The target was a DUF3349 domain-containing protein from Deinococcus, or possibly one domain of it, with this sequence: MTDPSTDALPDELKNGAQWLRHVFPDGIPEQQYHALLAVLDPEFSDRQLARLIAHVTGRDYAYVLNDLYRIQATLPADLDLEPVRQHLNNQGFPDALDADGSHAKSSLQHPHHGRDR

The starting binder was a minibinder of 75 residues: MEEEILEELRKSPNWEFYRFGLIEWLKYYGIPVDEDNSDDKIISAFYKLPPKVRELVIRTFEKLKEEFEEEEKEQ

In silico complex, binder last:
Amino acid sequence: MTDPSTDALPDELKNGAQWLRHVFPDGIPEQQYHALLAVLDPEFSDRQLARLIAHVTGRDYAYVLNDLYRIQATLPADLDLEPVRQHLNNQGFPDALDADGSHAKSSLQHPHHGRDR
Amino acid sequence: MEEEILEELRKSPNWEFYRFGLIEWLKYYGIPVDEDNSDDKIISAFYKLPPKVRELVIRTFEKLKEEFEEEEKEQ
Repeated sequence: MTDPSTDALPDELKNGAQWLRHVFPDGIPEQQYHALLAVLDPEFSDRQLARLIAHVTGRDYAYVLNDLYRIQATLPADLDLEPVRQHLNNQGFPDALDADGSHAKSSLQHPHHGRDR
Repeated sequence: MEEEILEELRKSPNWEFYRFGLIEWLKYYGIPVDEDNSDDKIISAFYKLPPKVRELVIRTFEKLKEEFEEEEKEQ
């Protein structure tokens, strides 16, 4: 998928759609879909996120809204966000959602307190 | 009161979206339903949910209704 559809997606979401396609070139895995909604939720309004995810996945907008509202309401304790969050962070999340390109590696090379886990 | 709300949703042109959401809620709480079940069975299954969960479900459907109305205004 090299071309985002420009007819159905607002201009402010086009960078996010292109970035998500780079992060998930084979599509968003079914087992990561709900975690992805939860991780992206703070960065978008409900409508923006549902439009973005519907566009990238081919899911129906209203079905994505259903899923989003259920996840927001249930705050799933057993939904593991960490694999998706780490994957997105390695690709420059959240700064990569802006028009600017991400730095593939952080220019900061020292961890505070040496916490790797 | 939940009966009145669900009856309103059943008559809505957007019922298919509320029905999809209801099936997903029921699956999340371990009640076995799918799209091949009748609307009556799915609505009966809703009442097997705890009252607090039923309130959450209804609140999310009210939010969906608001979003569908906002979508129509922005076109």

Every structure described here was computed, and every outcome was inferred from those models without experimental measurement.

The site on the target was mostly helical. It comprised the loop residue Asp60, a stretch from Tyr61 to Thr74, and the nearby Arg47 and Arg51. The starting binder met it with two helices. From helix 2, Phe17 and Phe20 lay around the target's Tyr63 and Asn66, while Trp25 and Tyr28 reached toward Thr74. From helix 4, Thr60, Lys63 and Leu64 gathered around the target's Tyr69, and Glu67, Glu70 and Glu74 formed salt bridges with its Arg47. Each candidate was made from the best design so far, called the reference, and compared with it.

The first candidate combined F20L and F68L, and it ranked lower than the reference. In the binder, Phe20 had rested against the target's Tyr63 and Asn66, and Phe68, in helix 4, against its Ala62. With leucine at both positions, no reliable binding arrangement emerged. The loss of broad aromatic surfaces was a plausible cause, although the effects of the two changes could not be separated.

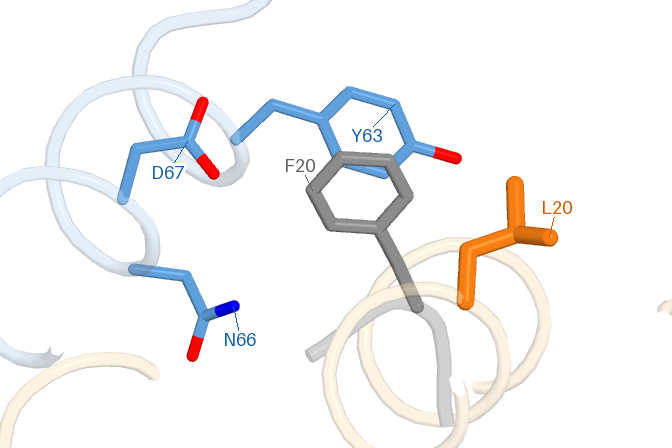
F20L is shown beside Tyr63, Asn66 and Asp67, with the old side chain gray, the new one orange and the target's residues blue. Each close-up shows one of several predicted models, with close polar atoms joined by dashes; the text goes by what most predictions agree on, which may be fewer bonds.

A candidate carrying E24D, L56K and F68M was disfavored by the calculation. The binder's Glu24, in helix 2, had only grazed the target's Asp67 and Arg70, and Leu56, in helix 4, had been just within reach of its Ala73. Methionine replaced the ring that had covered the target's Ala62. The modelled complex was too uncertain to show which change mattered.

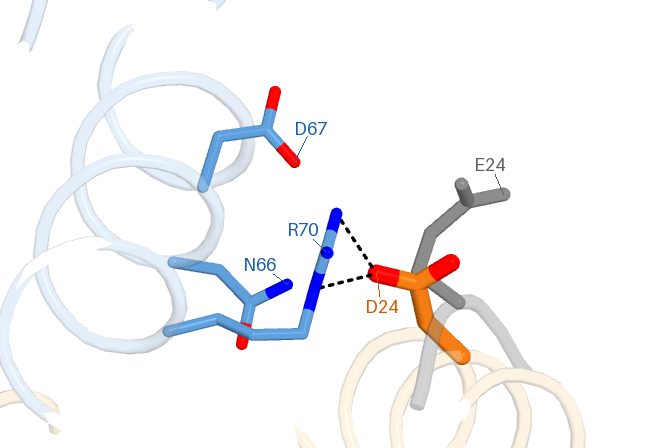
E24D is shown with the target's Asn66, Asp67 and Arg70.

With L56T alone, predicted affinity decreased, and the binder could not be placed with confidence. Its Leu56 had made so little contact with the target's Ala73 that the interface offered no clear explanation. Threonine is more polar than leucine and less suited to a helix, so the change may have disturbed the binder's own structure.

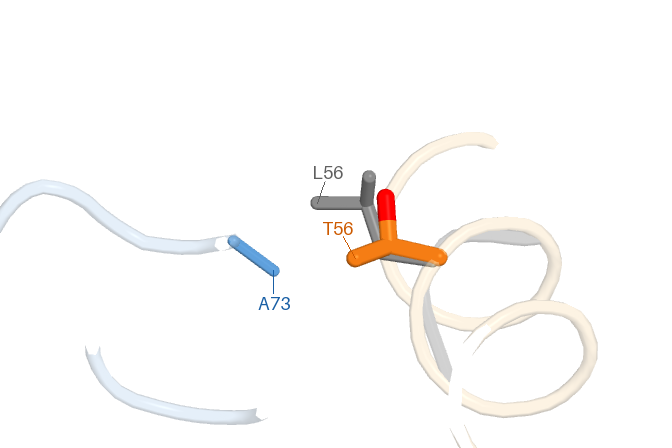
L56T is shown near the target's Ala73, with the variant laid onto the earlier design's pose.

The change K11G, in helix 1 of the binder, ranked worse. Neither lysine nor glycine touched the target consistently, yet the binder's Phe20 and Leu64 both lost contact with the target's Asn66. Glycine tends to loosen helices, which suggested an indirect effect on the way the binding face was held.

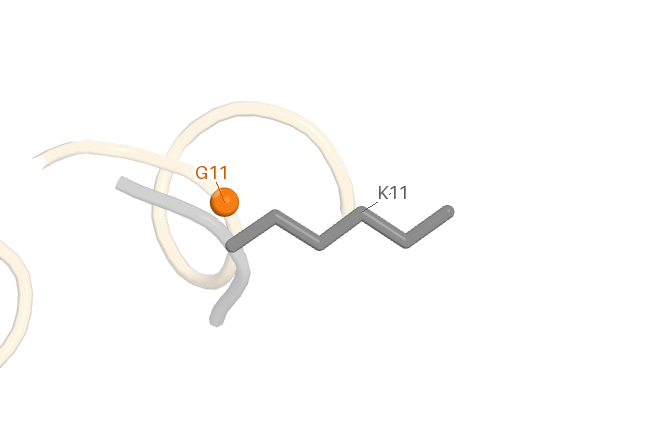
K11G is shown with no target residue close enough to be drawn.

Together, F20V and K63Y ranked far lower. The binder's Lys63 had lain along the target's Tyr69 and made a hydrogen bond to its Gln72, a dual role suited to a long, flexible chain with a polar tip. The candidate put a rigid ring there and reduced the binder's Phe20 to a small branched side chain. Either change could have accounted for the absence of a dependable model.

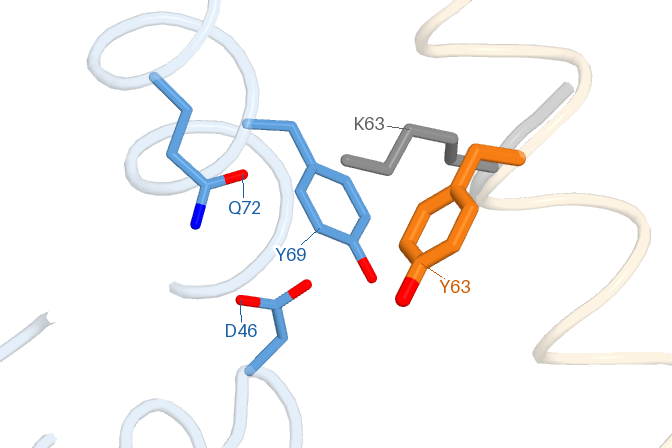
K63Y is shown near the target's Asp46, Tyr69 and Gln72, with the variant laid onto the earlier design's pose.

The combination of F17M, E24D and L64A was predicted to be severely damaging. The binder's Phe17 had covered the target's Ala62 and Tyr63, with a backbone hydrogen bond to Asn66, and its Leu64 had fitted against the target's Leu65, Asn66 and Tyr69. The position of the binder was now unresolved. Removing a ring from one helix and hydrophobic bulk from the other probably cost packing, although shortening the acid at position 24 may also have contributed.

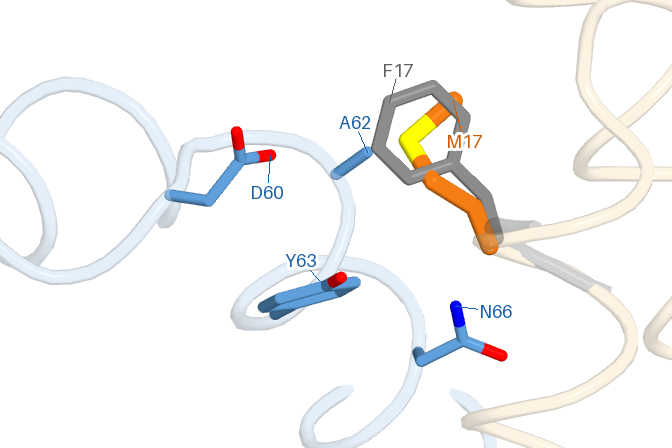
F17M is shown near the target's Asp60, Ala62, Tyr63 and Asn66, with the variant laid onto the earlier design's pose.

The single change F17Y ranked far higher. The binder's new tyrosine kept the contacts with the target's Ala62 and Tyr63 and the backbone hydrogen bond to Asn66, and it also reached Asp60. The added hydroxyl presumably suited this polar edge of the site while the ring preserved the packing. The Asp60 contact did not persist in later models, however, so it was at best a partial explanation. This candidate became the reference.

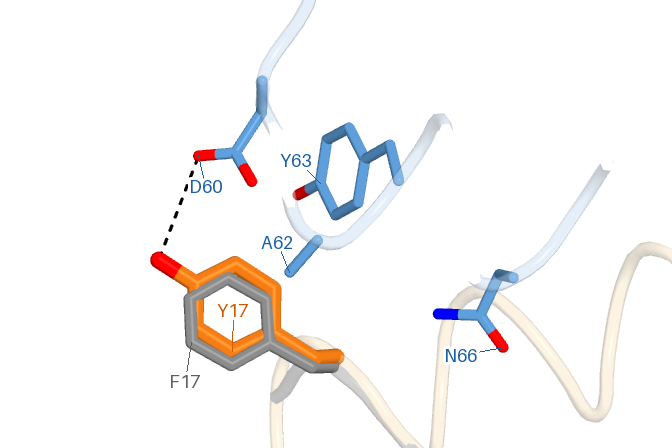
F17Y is shown with the target's Asp60, Ala62, Tyr63 and Asn66.

Predicted affinity increased when M1S, F20Y and E24S were introduced together. The binder's Tyr20 retained the packing against the target's Tyr63 and Asn66 and extended to Asp67, with which it formed a hydrogen bond. In the reference, the binder's Glu24 had sat close to that same aspartate, and the neutral serine removed this pairing of like charges while only brushing Asp67 and Arg70. Position 1, in a loop, made no lasting contact before or after. A better match to the target's Asp67 was the likely benefit, though no single change could be credited. All three were carried forward.

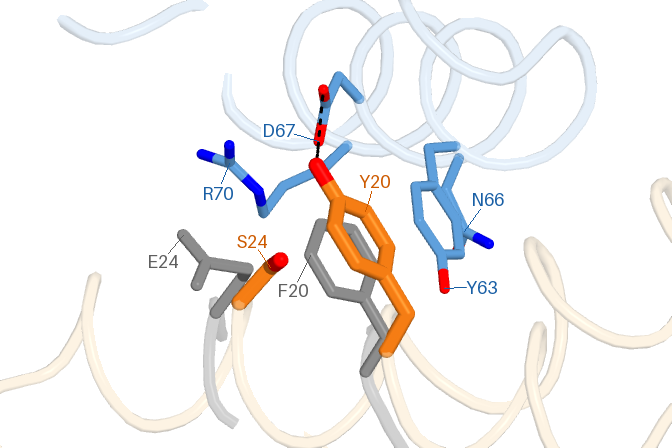
F20Y and E24S are shown with the target's Tyr63, Asn66, Asp67 and Arg70.

The candidate with Y20E ranked far worse. The binder's glutamate still touched the target's Tyr63, but the contacts with Asn66 and Asp67 disappeared, including the hydrogen bond. An acid probably fitted poorly because it supplied no ring and brought negative charge toward a target aspartate.

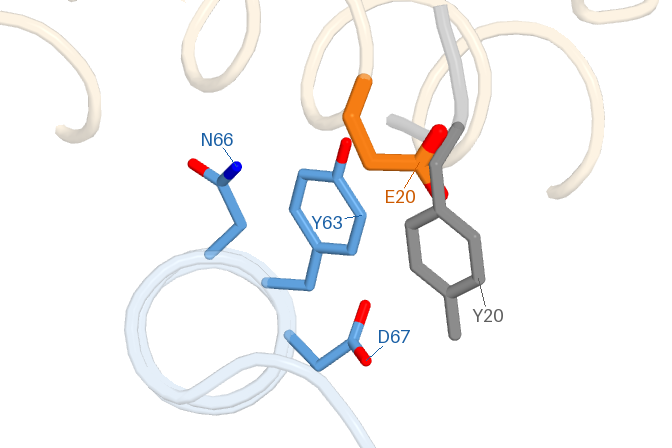
Y20E is shown with the target's Tyr63, Asn66 and Asp67.

The calculation strongly disfavored the set of Y17K, Y20F and E67D. The binder's Lys17 formed a salt bridge with the target's Asp60 and still touched Ala62, but it lost Tyr63 and the backbone hydrogen bond to Asn66. Its Phe20 touched only the target's Tyr63, and its Trp25 lost the target's Ala73. On helix 4, Asp67 kept the salt bridge with the target's Arg47 and added a hydrogen bond to Tyr61, while the binder's Glu71 paired with the target's Arg51. The new polar contacts apparently did not compensate for what was lost along helix 2.

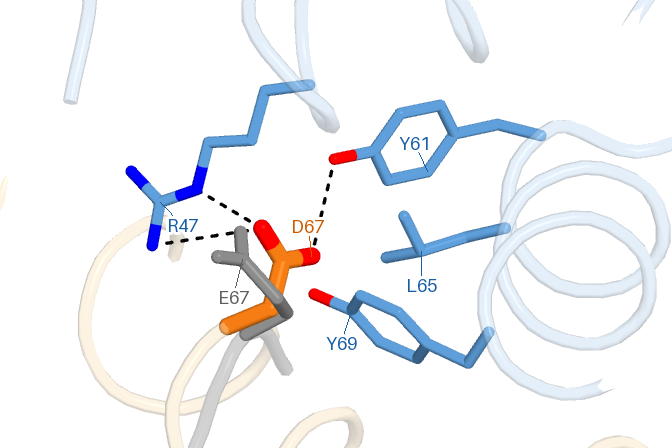
E67D is shown with the target's Arg47, Tyr61, Leu65 and Tyr69.

The change E16P was predicted to be tolerated, leaving the rank about the same. The binder's Glu16 had made a hydrogen bond to the target's Tyr63, whereas proline only skimmed that residue. The bond therefore seemed dispensable, and proline may have been acceptable because it sat near the beginning of helix 2. The reference was retained.

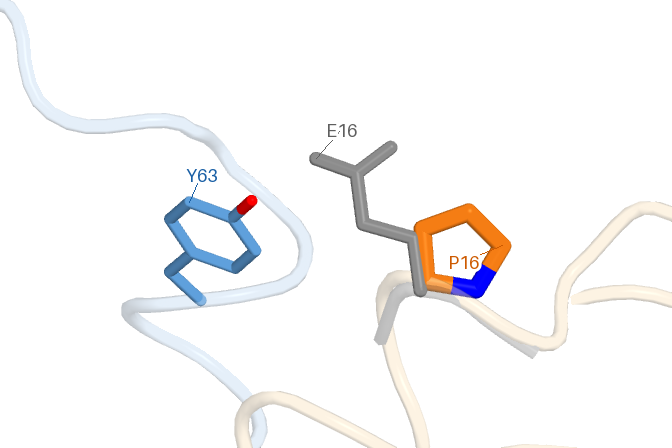
E16P is shown with the target's Tyr63.

A candidate pairing Y28D with E67V ranked better. The binder's Tyr28 had leaned on the target's Thr74 and Pro76, while the aspartate formed a salt bridge with Arg70 instead. At binder position 67, valine gave up the salt bridge with the target's Arg47 but packed against that residue and Leu65. The binder's Glu71 now paired with Arg47, and its Ser24 and Leu56 settled against the target's Arg70 and Ala73, respectively. Valine may have suited the nonpolar surface while neighboring acids satisfied the arginine, but the two changes were not tested apart. Both entered the reference.

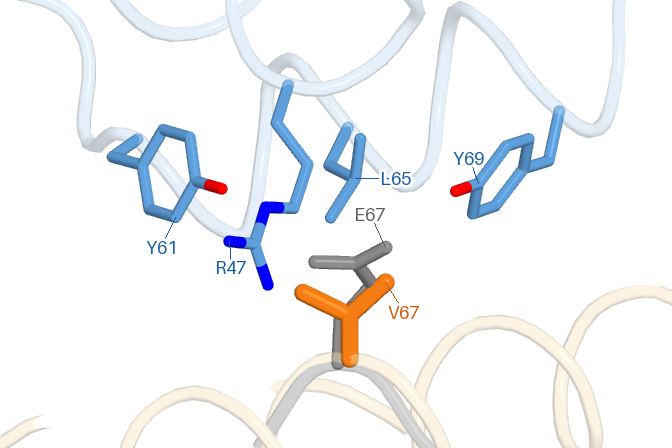
E67V is shown with the target's Arg47, Tyr61, Leu65 and Tyr69.

With T60S, predicted affinity was essentially unchanged. Serine at this helix 4 position touched the target's Tyr69 as threonine had, suggesting that the extra methyl group contributed little. The reference kept Thr60.

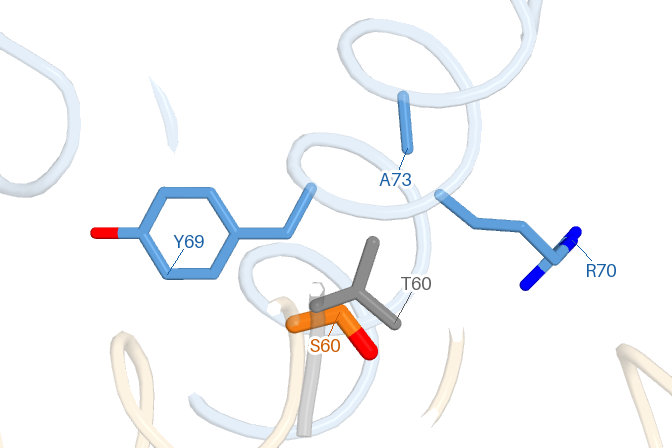
T60S is shown with the target's Tyr69, Arg70 and Ala73.

The pair L64V and V67E ranked lower. The binder's Val64 kept contact with the target's Asn66 and Tyr69 but no longer reached Leu65. The restored Glu67 regained its salt bridge with the target's Arg47 and touched Tyr69, yet the binder's Glu71 lost its bridges to Arg47 and Arg51. Competition between the acids, reduced bulk at position 64, or both could have been responsible.

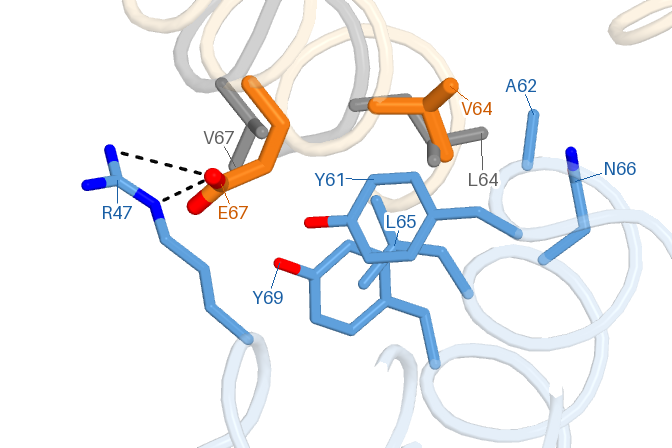
V67E and L64V are shown with the target's Arg47, Tyr61, Ala62, Leu65, Asn66 and Tyr69.

On its own, L64I ranked level with the reference and was not adopted. Like valine, the binder's isoleucine touched the target's Asn66 and Tyr69 and missed Leu65. Losing that contact was therefore unlikely to explain the preceding result by itself, and a hydrophobic side chain of leucine's size appeared sufficient.

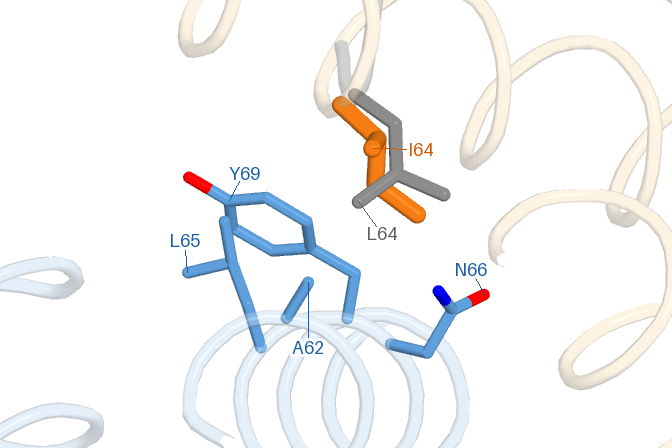
L64I is shown with the target's Ala62, Leu65, Asn66 and Tyr69.

Predicted affinity fell sharply with Y20R, L64V and E74D, and the calculation gave no trustworthy complex. Arginine might have complemented the target's Asp67, but it replaced the binder ring that had also packed against Tyr63 and Asn66. The other changes shrank the binder's Leu64 and shortened its Glu74, which had paired with the target's Arg47. Their individual costs remained unknown.

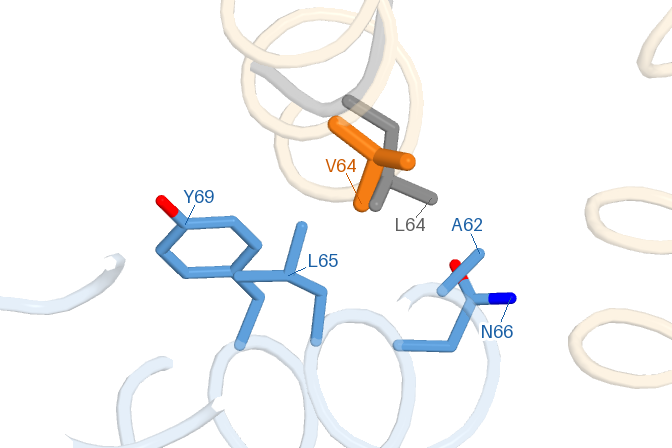
L64V is shown with the target's Ala62, Leu65, Asn66 and Tyr69.

The change D28L was neither favored nor disfavored, so the reference stood. The binder's leucine packed against the target's Arg70 in place of the aspartate's salt bridge. Arginine offers both a charged tip and a hydrocarbon stem, which may explain why either partner served. The salt bridge thus appeared unnecessary for the earlier gain.

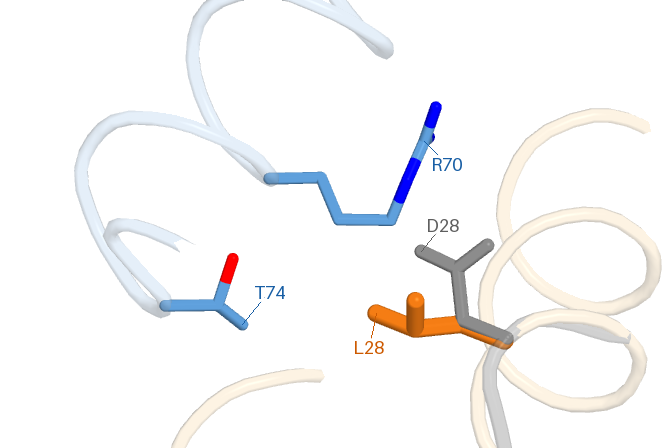
D28L is shown with the target's Arg70 and Thr74.

The best design overall carried M1S, F17Y, F20Y, E24S, Y28D and E67V. It ranked far higher than the starting binder, and its interface was predicted with confidence.

Its sequence was: SEEEILEELRKSPNWEYYRYGLISWLKDYGIPVDEDNSDDKIISAFYKLPPKVRELVIRTFEKLKEVFEEEEKEQ

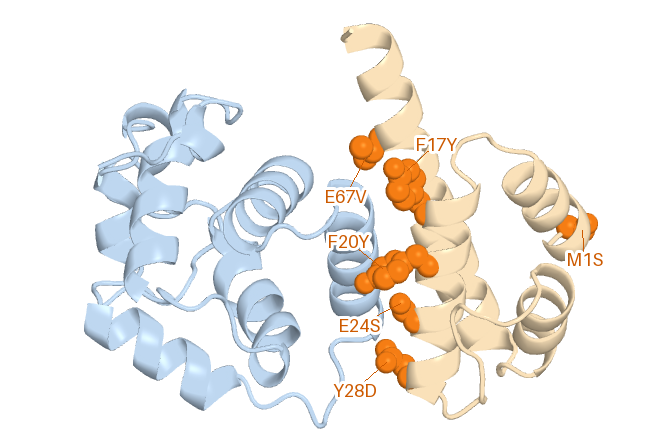
The whole final complex is shown with the target pale blue, the binder pale orange and the side chains that differ from the start as orange spheres.

Against this target, the predictions favored tyrosines at binder positions 17 and 20, with their rings around the target's Tyr63 and Asn66 and with Tyr20 hydrogen bonded to Asp67. Small, neutral serine at binder position 24 accompanied that arrangement, and either aspartate or leucine at position 28 could meet the target's Arg70. The binder's Trp25 covered the target's Arg70, Ala73 and Thr74, but was never varied.

On helix 4, the favored pattern had leucine at position 56, threonine or serine at 60, and leucine or isoleucine at 64, the latter two positions lying against the target's Tyr69. The binder's Lys63 and Phe68 were retained, although they had been changed only in combinations. Valine at binder position 67 lay against the target's Leu65 and Arg47, leaving the binder's Glu70, Glu71 and Glu74 to pair with Arg47, and Glu71 also with Arg51.

The clearest things to avoid, according to the calculations, were an acid at binder position 20, glycine at 11 and threonine at 56. Every candidate that removed a ring from position 17, 20 or 68, or shrank the side chain at 64, also ranked lower, though usually with other changes present.